Target: a DUF1488 domain-containing protein from Caulifigura coniformis.

Target sequence: MRIGMLPLEKQVVFHRDERWIEKDQAMGVTVEVAGRRVTCLVSEDVLKTHFGSLRIGRFQAFRENRQQIEEVIARKIQPGETALQLGLTDFEDSADFIPWER

Starting nanobody, numbered sequentially along the chain: QVQLQESGGGLVQSGGSLRLSCAASRNILDFVTIGWYRQAPGNQRELVASIFFDGSTLYVDSVKGRFTISRDIAENTVYLQMNSLNPEDTAVYYCKGSIYERGPLQRYWGKGTQVTVSS

Co-folded model of the target and the binder:
């Protein structure tokens, strides 16, 4: 878990429990917001398109890019939700947040 | 090191067609993903289509059936064939390539090519 990488106005705790959920065709991970657990789903399409899972596998793609994925979750998650589903459009902004871009 | 150069943009009437090209400075099979994105004024950049290193493709719903992404490995070039264009397709189109080399995924963008569809 990376401390100090989250927005100060939103307190989010990320679990290291990523698991493939076949029914949803997504990687699931648990996140706590204000002491409440939210299941976040990162779709197969996201992993393929933005993180290269077809070459390195879905778990490695998630883990190699955990920081970026967690930053997107932190921006999108809202108090009171019990689940969050992330699709292709949720990660399009993050393509511009990588410090190595020109 | 890595350079991507788009070409093929221009002005076209509604219902018309354009083909965009993205020339890469290295073997396109080195990329895990090469994709086309677009950005209209005042909007965020959005995905249009992707081609993966194994040749499989993915399209967003708004372009399915109208746009086709393809590649020519010998020419190190990825194409976006755009048919049945409408004014909502007006945007700057960008090519993006993603590579794993020695650590986190590296992403490279072209400079973009303008597509304008008049009504």
């Amino acid at each position: 878990m990376r401390i100090g990488m989250l927005p100060l106005e939103k307190q989010v705790v990320f679990h290291r429990d990523e698991r493939w959920i076949e029914k949803d065709q997504a990687m699931g991970v648990t996140v706590e917001v204000a002491g409440r657990r939210v299941t976040c789903l990162v779709s197969e399409d996201v992993l393929k398109t933005h993180f290269g899972s077809l070459r390195i596998g879905r778990f490695q793609a998630f883990r190699e890019n955990r920081q970026q994925i967690e930053e997107v979750i932190a921006r999108k998650i809202q108090p009171g939700e019990t689940a969050l589903q992330l699709g292709l459009t949720d990660f399009e902004d993050s393509a511009d947040f990588i410090p190595w871009e020109r | 090191q890595v350079q991507l150069q788009e070409s093929g943009g221009g002005l076209v009437q509604s219902g018309g067609s354009l083909r965009l090209s993205c020339a890469a400075s290295r073997n396109i099979l080195d990329f895990v993903t090469i994709g086309w994105y677009r950005q209209a004024p005042g909007n965020q950049r959005e995905l249009v289509a992707s081609i993966f290193f194994d040749g499989s493709t993915l399209y967003v719903d708004s372009v399915k059936g109208r746009f086709t992404i393809s590649r020519d490995i010998a020419e190190n070039t990825v194409y976006l064939q755009m048919n049945s264009l409408n004014p909502e397709d007006t945007a700057v189109y960008y090519c993006k390539g993603s590579i794993y080399e020695r650590g986190p995924l590296q992403r490279y963008w072209g400079k973009g090519t303008q597509v304008t569809v008049s009504s």

All structures and effects on binding below came from prediction, not from laboratory measurement.

## Variant 1: D54G and S56T

The CDR2 replacements D54G and S56T appeared highly detrimental to predicted binding. Both original residues had only grazed target L54, and the variant could not be placed reliably on the target. Such faint contacts did not explain the loss, though glycine may have loosened the loop. The starting nanobody remained the working design.

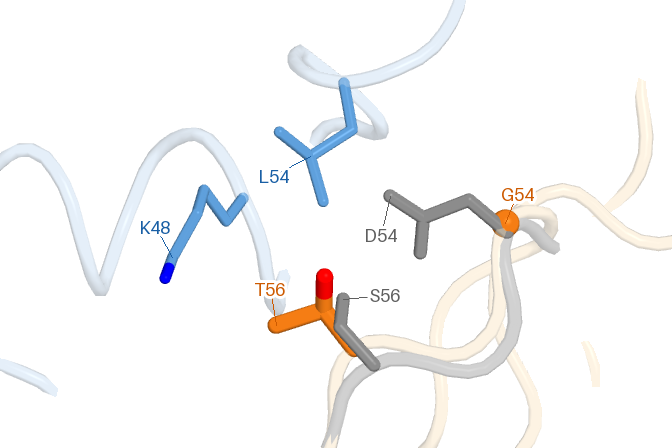
S56T and D54G near target K48 and L54, with the variant laid onto the earlier pose (old side chains gray, new ones orange, target residues blue). Only one of the repeated predictions is pictured each time, with dashes for its possible hydrogen bonds; a bond that most other predictions lack is treated as absent in the text.

## Variant 2: S56Y and Q106R

Following S56Y in CDR2 and Q106R in CDR3, the target was predicted to be bound far worse than by the working design. Binder S56 had brushed target L54, while binder Q106 had no lasting contact. No dependable pose emerged, and the old contacts offered little explanation. Both replacements were dropped.

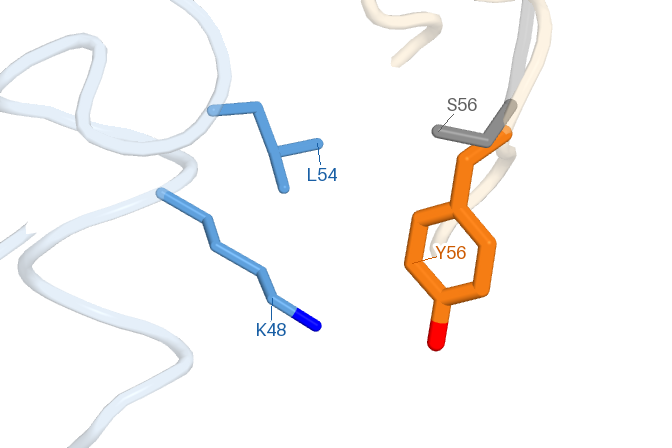
S56Y with target K48 and L54.

## Variant 3: D54L and R107V

For the variant with D54L in CDR2 and R107V in CDR3, computed binding was much weaker than the working design's. Binder D54 had lain at the edge of target L54, and binder R107 had hydrogen-bonded to the backbone of target H50. Valine's side chain cannot donate such a bond, which may have contributed, but the pose was too uncertain to tell. Neither replacement was kept.

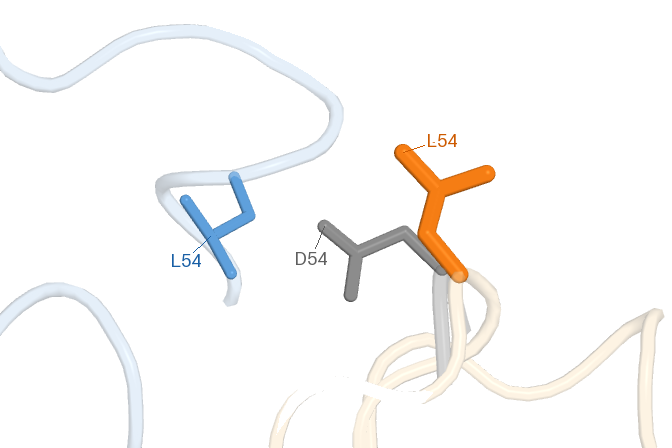
D54L beside target L54, with the variant laid onto the earlier pose.

## Variant 4: D30N and F53Y

D30N in CDR1 with F53Y in CDR2 appeared inconsequential for predicted binding. Binder N30 kept the hydrogen bond to target R55, plausibly because it came from the backbone, which the replacement preserved. Binder Y53 still lay against target R55 but no longer against L54, and binder L29 lost its backbone bond to target R55. These losses seemed tolerable, but the working design stayed unchanged.

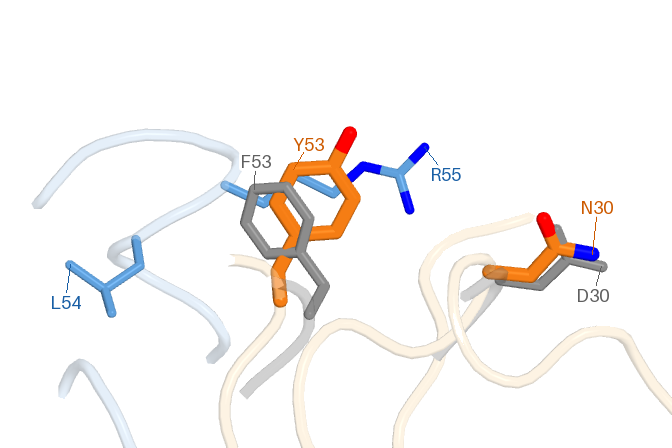
F53Y and D30N with target L54 and R55.

## Variant 5: F52L and F53I

After the CDR2 replacements F52L and F53I, the target was expected to be bound better than by the working design. Binder L52 retained the phenylalanine's contacts with target K48 and L54 but gave up T49, while binder I53 still rested against target L54 and R55. Binder T33 traded its hydrogen bond to the backbone of target K48 for packing against T49, and binder D54 settled against target L54.

The smaller aliphatic side chains may have let CDR2 fit more closely around this helical leucine, though their separate effects were unknown. This variant became the working design.

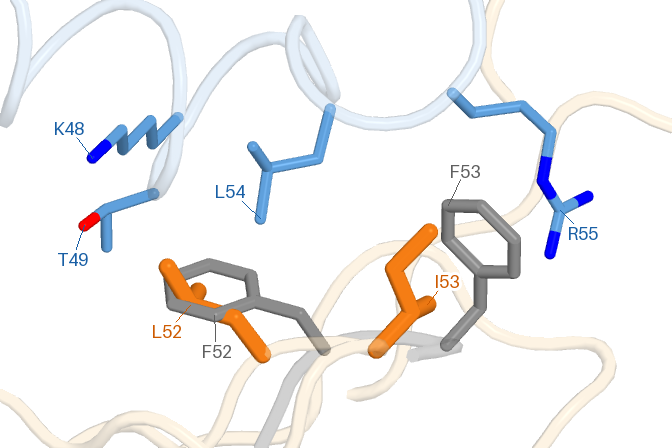
F52L and F53I with target K48, T49, L54 and R55.

## Variant 6: D54I and Y100L

With D54I in CDR2 and Y100L in CDR3, modelled binding was far weaker than that of the working design. Binder D54 had leaned on target L54. Binder Y100 had lain against target F51 and I56 and hydrogen-bonded to N65 and the F51 backbone. No reliable pose remained. Leucine may have been a poor substitute for the broad ring, but D54I could equally have been responsible. Both were discarded.

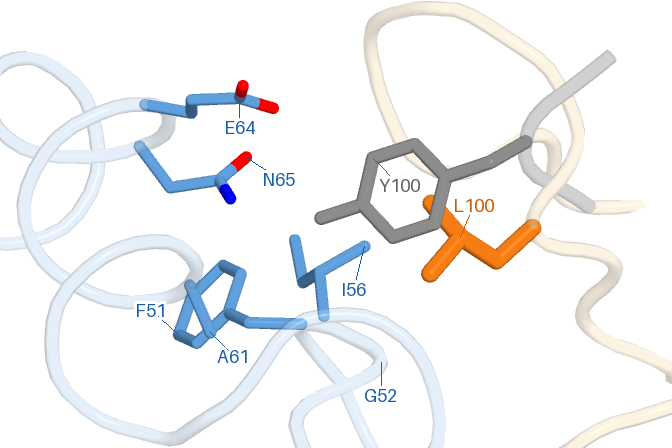
Y100L among target F51, G52, I56 and N65.

## Variant 7: F31W and R107F

F31W in CDR1 with R107F in CDR3 appeared very harmful to predicted binding. Binder F31 had only skimmed target R55, whereas binder R107 had hydrogen-bonded to target Q68 and the H50 backbone. The variant found no convincing placement and was set aside. Phenylalanine, like valine earlier, lacks arginine's charge and side-chain donors, a possible cause that the accompanying tryptophan left unconfirmed.

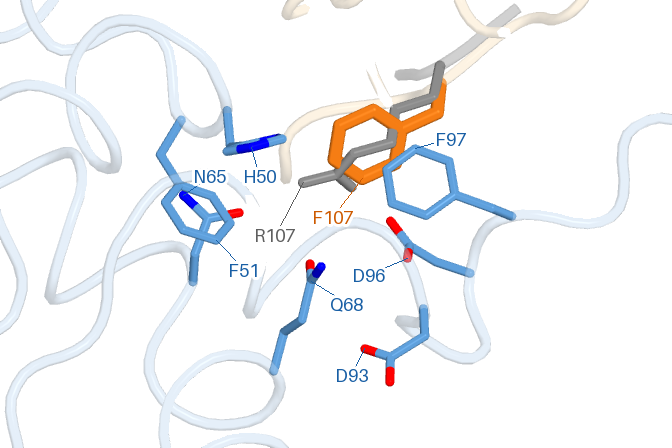
R107F with target H50, F51, N65 and Q68.

## Variant 8: V32Q and S50L

Following V32Q in CDR1 and S50L in CDR2, the target was predicted to be bound much less well than by the working design. Binder V32 had sat against target G52 and R55, and binder S50 had just reached target T49. The new pose was unresolved, and the pair was dropped. Glycine lets a partner approach the backbone closely, so the site at target G52 may have suited compact valine better than long, polar glutamine.

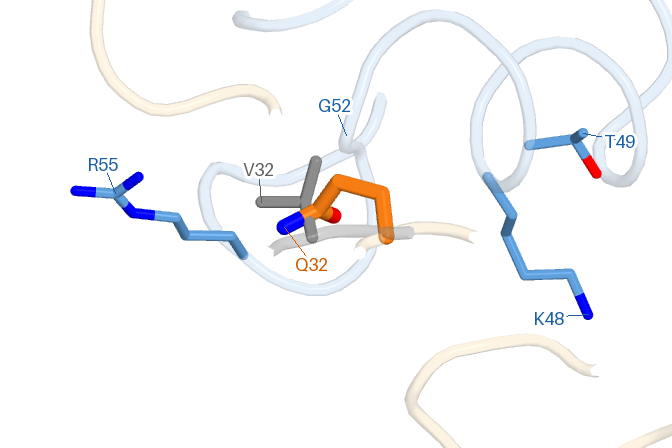
V32Q with target K48, T49, G52 and R55.

## Variant 9: L52F and Y100F

The variant with L52F in CDR2 and Y100F in CDR3 had computed binding on par with the working design's. Binder F52 regained target T49 alongside K48 and L54. Without the hydroxyl, binder F100 lacked tyrosine's hydrogen bonds and left target F51, lying instead against G52, R55 and I56.

The pose shifted. Binder V32 reached target L54, which binder I53 lost, and binder T33 swapped packing against target T49 for a bond to the K48 backbone. Binder L29 lost its bond to target R55. Gains and losses apparently balanced, and the working design was retained.

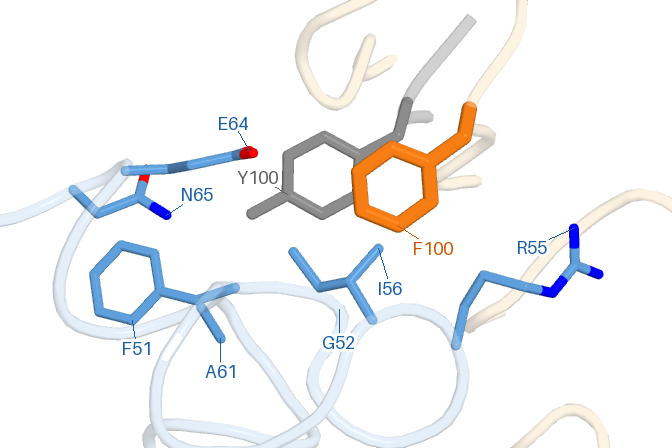
Y100F with target F51, G52, R55, I56 and N65.

## Variant 10: L52F and I53L

L52F with I53L, both in CDR2, appeared detrimental to predicted binding. Binder F52 again touched target K48, T49 and L54, and binder T33 recovered its bond to the target K48 backbone. However, binder L53 kept only target R55, and binder D54 also lost target L54. Thinner coverage of that leucine may have mattered, although variants 4 and 9 had tolerated losing its contact with binder position 53. Neither replacement was kept.

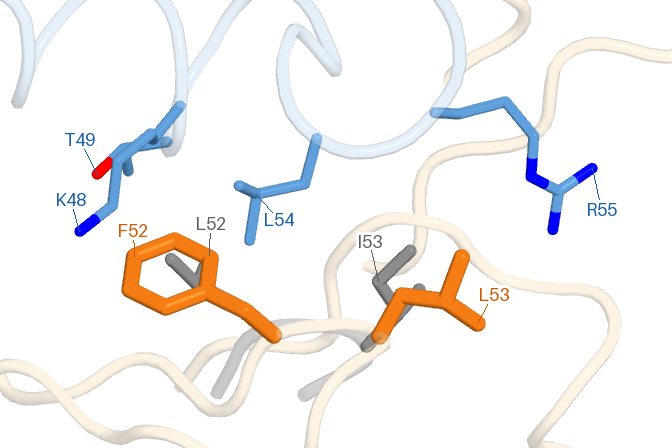
L52F and I53L with target K48, T49, L54 and R55.

## Variant 11: L29G and Y100F

After L29G in CDR1 and Y100F in CDR3, the target was expected to be bound about as well as by the working design. Binder G29 lost the backbone bond to target R55 and made no lasting contact, while binder F100 again lay against target G52, R55 and I56.

Binder T33 gained a bond to the target K48 backbone, binder V32 lost target R55, and binder R107 lost target Q68. The hydrogen bonds of binder L29 and Y100 thus seemed dispensable, but the variant was not adopted.

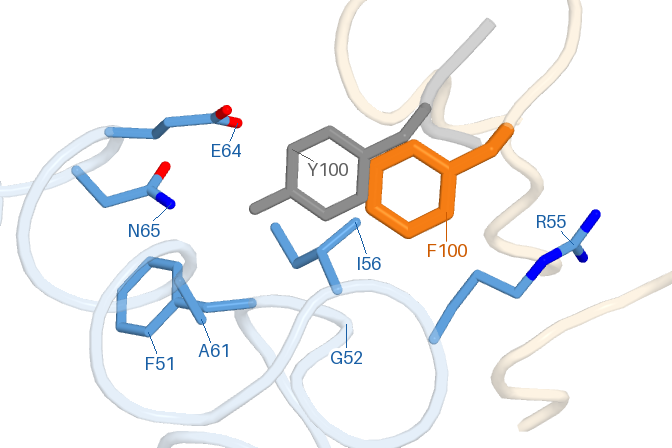
Y100F with target F51, G52, R55, I56 and N65.

## Variant 12: S50P and Y100F

For the variant with S50P in CDR2 and Y100F in CDR3, modelled binding was stronger than the working design's. Binder P50 rested against target T49, which serine had only brushed, and binder F100 once more exchanged tyrosine's hydrogen bonds for packing across target G52, R55 and I56. Binder T33 gained the bond to the target K48 backbone, while binder L29 and R107 lost their bonds to target R55 and Q68, respectively.

Proline's small nonpolar ring may have suited the threonine's methyl group. Earlier pairs containing Y100F had been neutral, which hinted at a role for proline without isolating it. Both replacements entered the working design.

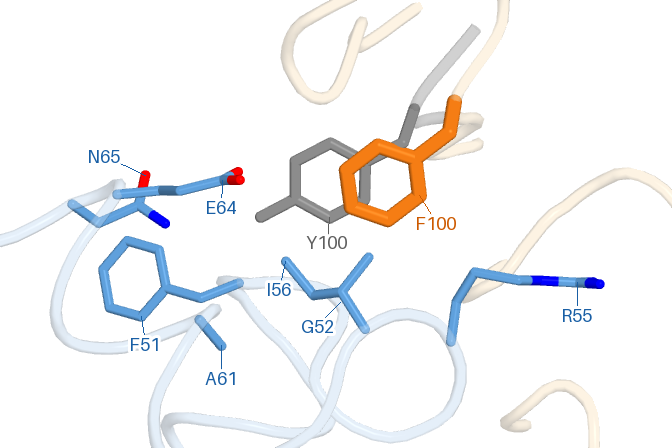
Y100F with target F51, G52, R55, I56 and N65.

## Variant 13: V32S and L105F

V32S in CDR1 with L105F in CDR3 appeared severely detrimental to predicted binding. Binder V32 had covered target G52 and R55, and binder L105 had met target F51. No trustworthy pose was obtained. Serine may have offered too little nonpolar surface, or phenylalanine may have crowded the target's ring. Both were discarded.

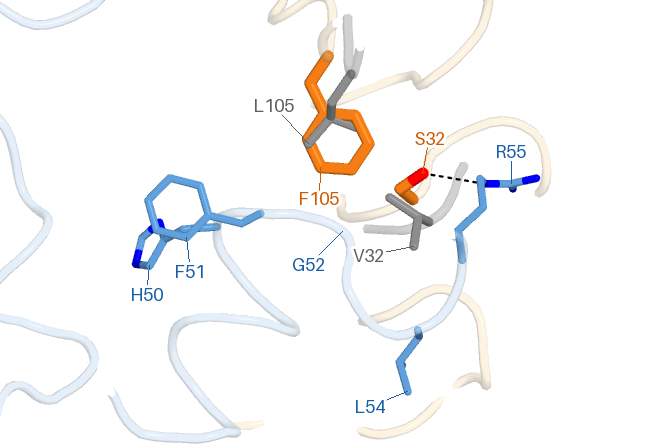
L105F and V32S with target F51, G52 and R55.

## Variant 14: V32Y and F100D

Following V32Y in CDR1 and F100D in CDR3, the target was predicted to be bound far worse than by the working design. Binder Y32 lost valine's contacts with target G52 and R55. Binder D100 formed a salt bridge with target R55 in place of the ring's packing against G52, R55 and I56.

The pose moved, and hydrogen bonds to the target backbone disappeared, from binder T33 to K48 and T49 and from binder R107 to H50. The charge pair apparently could not make up for these losses, and the variant was dropped.

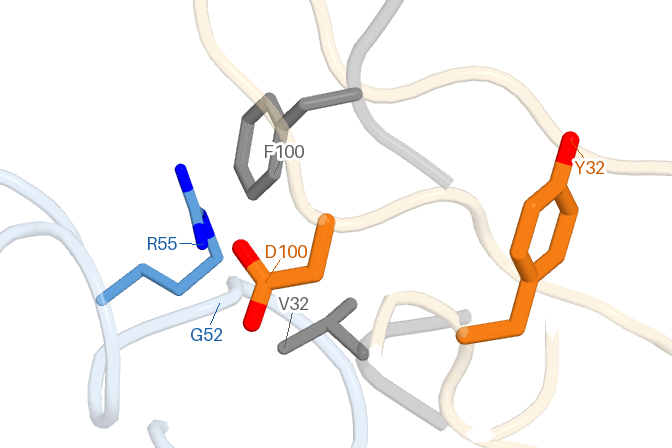
V32Y and F100D with target G52 and R55, with the old binder laid onto the new pose.

## Variant 15: L52G and D54N

With L52G and D54N in CDR2, computed binding was much weaker than that of the working design. Binder L52 had spanned target K48 and L54, and binder D54 had also touched that leucine. The variant had no well-defined pose and was not kept. Glycine probably left a gap where leucine or phenylalanine had fitted, though losing the aspartate's charge could also have mattered.

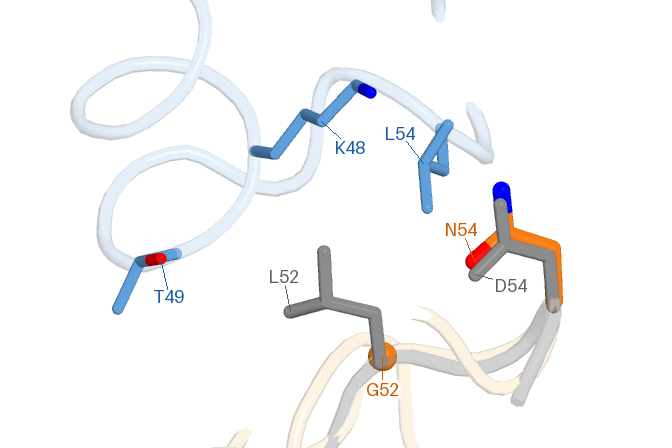
L52G and D54N with target K48, T49 and L54, with the variant laid onto the earlier pose.

## Variant 16: D54Y and R107I

D54Y in CDR2 with R107I in CDR3 appeared strongly unfavorable for predicted binding. Binder D54 had rested against target L54, and binder R107 had bonded to the target H50 backbone. The pose was again indeterminate, and both replacements were dropped. Isoleucine could not supply arginine's side-chain bond, but every variant lacking binder D54 had also fared badly, so the cause stayed ambiguous.

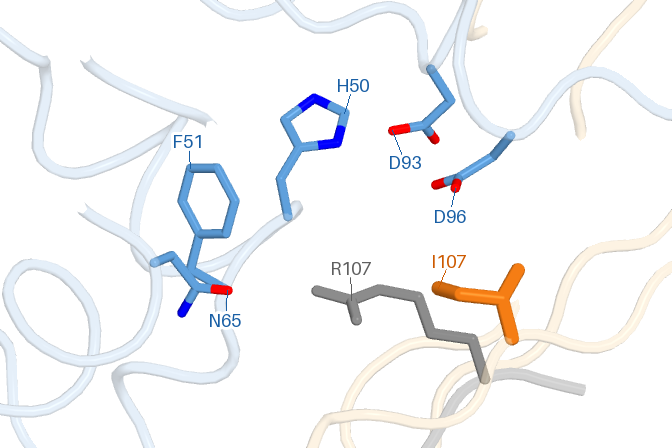
R107I with target H50, F51, N65 and D93.

## Variant 17: T33V and I34M

After the CDR1 replacements T33V and I34M, the target was expected to be bound better than by the working design. Binder T33 had hydrogen-bonded to the backbones of target K48 and T49 and leaned on T49, whereas the similarly sized but nonpolar V33 only grazed them. Binder position 34 had no lasting target contact before or after.

Binder V32 gained target L54, perhaps through a small adjustment of the loop, but the contacts did not fully explain the improvement. Both replacements were carried forward.

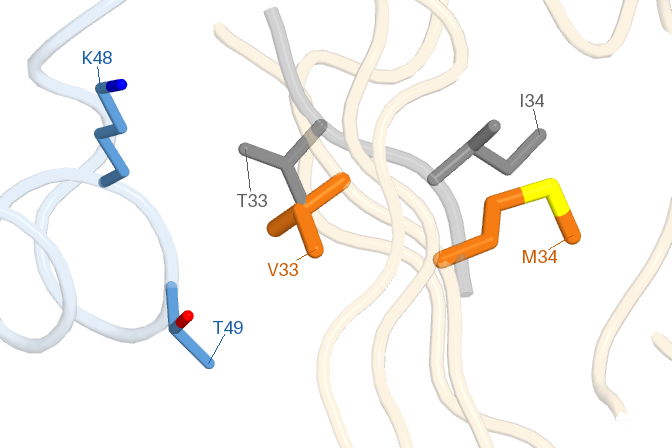
T33V and I34M with target K48 and T49.

## What the predictions favored

The best design overall was variant 17, carrying T33V, I34M, S50P, F52L, F53I and Y100F. Its predicted binding was far better than the starting nanobody's, and its interface was modelled with confidence.

Final sequence: QVQLQESGGGLVQSGGSLRLSCAASRNILDFVVMGWYRQAPGNQRELVAPILIDGSTLYVDSVKGRFTISRDIAENTVYLQMNSLNPEDTAVYYCKGSIFERGPLQRYWGKGTQVTVSS

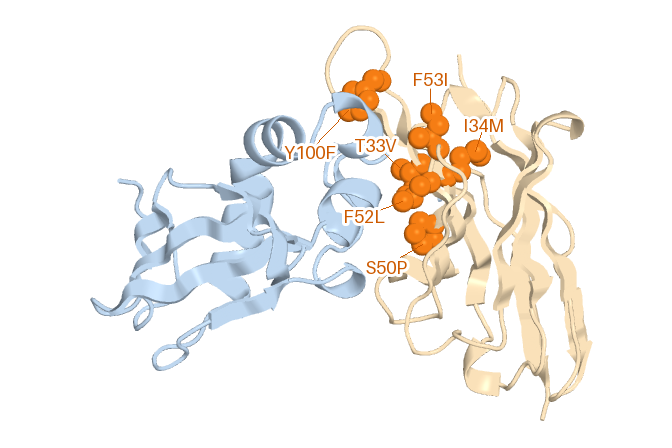
The whole final complex, with the target pale blue, the binder pale orange and side chains that differ from the start as orange spheres.

The predictions favored close, nonpolar coverage of the target's largely helical stretch from K48 to I56. Compact aliphatic side chains at binder V32, L52 and I53 gathered around target L54, and binder P50 met target T49. An aromatic ring at binder position 100 covered target G52, R55 and I56 and needed no hydroxyl. Binder L105 lay against target F51, and binder R107 hydrogen-bonded to the target H50 backbone.

Further out, binder L58 in CDR2 touched target D45 and L88. In the framework, binder L47 met target L88, binder V60 met target T89, binder R45 met target F97, and binder W109 met target D93 and F97. None of these binder positions was varied.

Because replacements always came in pairs, the warnings were provisional. The predictions favored keeping binder D54 and R107, since every variant that replaced either fared far worse. On the binder, they also argued against polar or bulky residues at position 32, leucine at 50, glycine at 52, changes at 56, phenylalanine at 105, and leucine or aspartate at 100, even when that aspartate formed a salt bridge.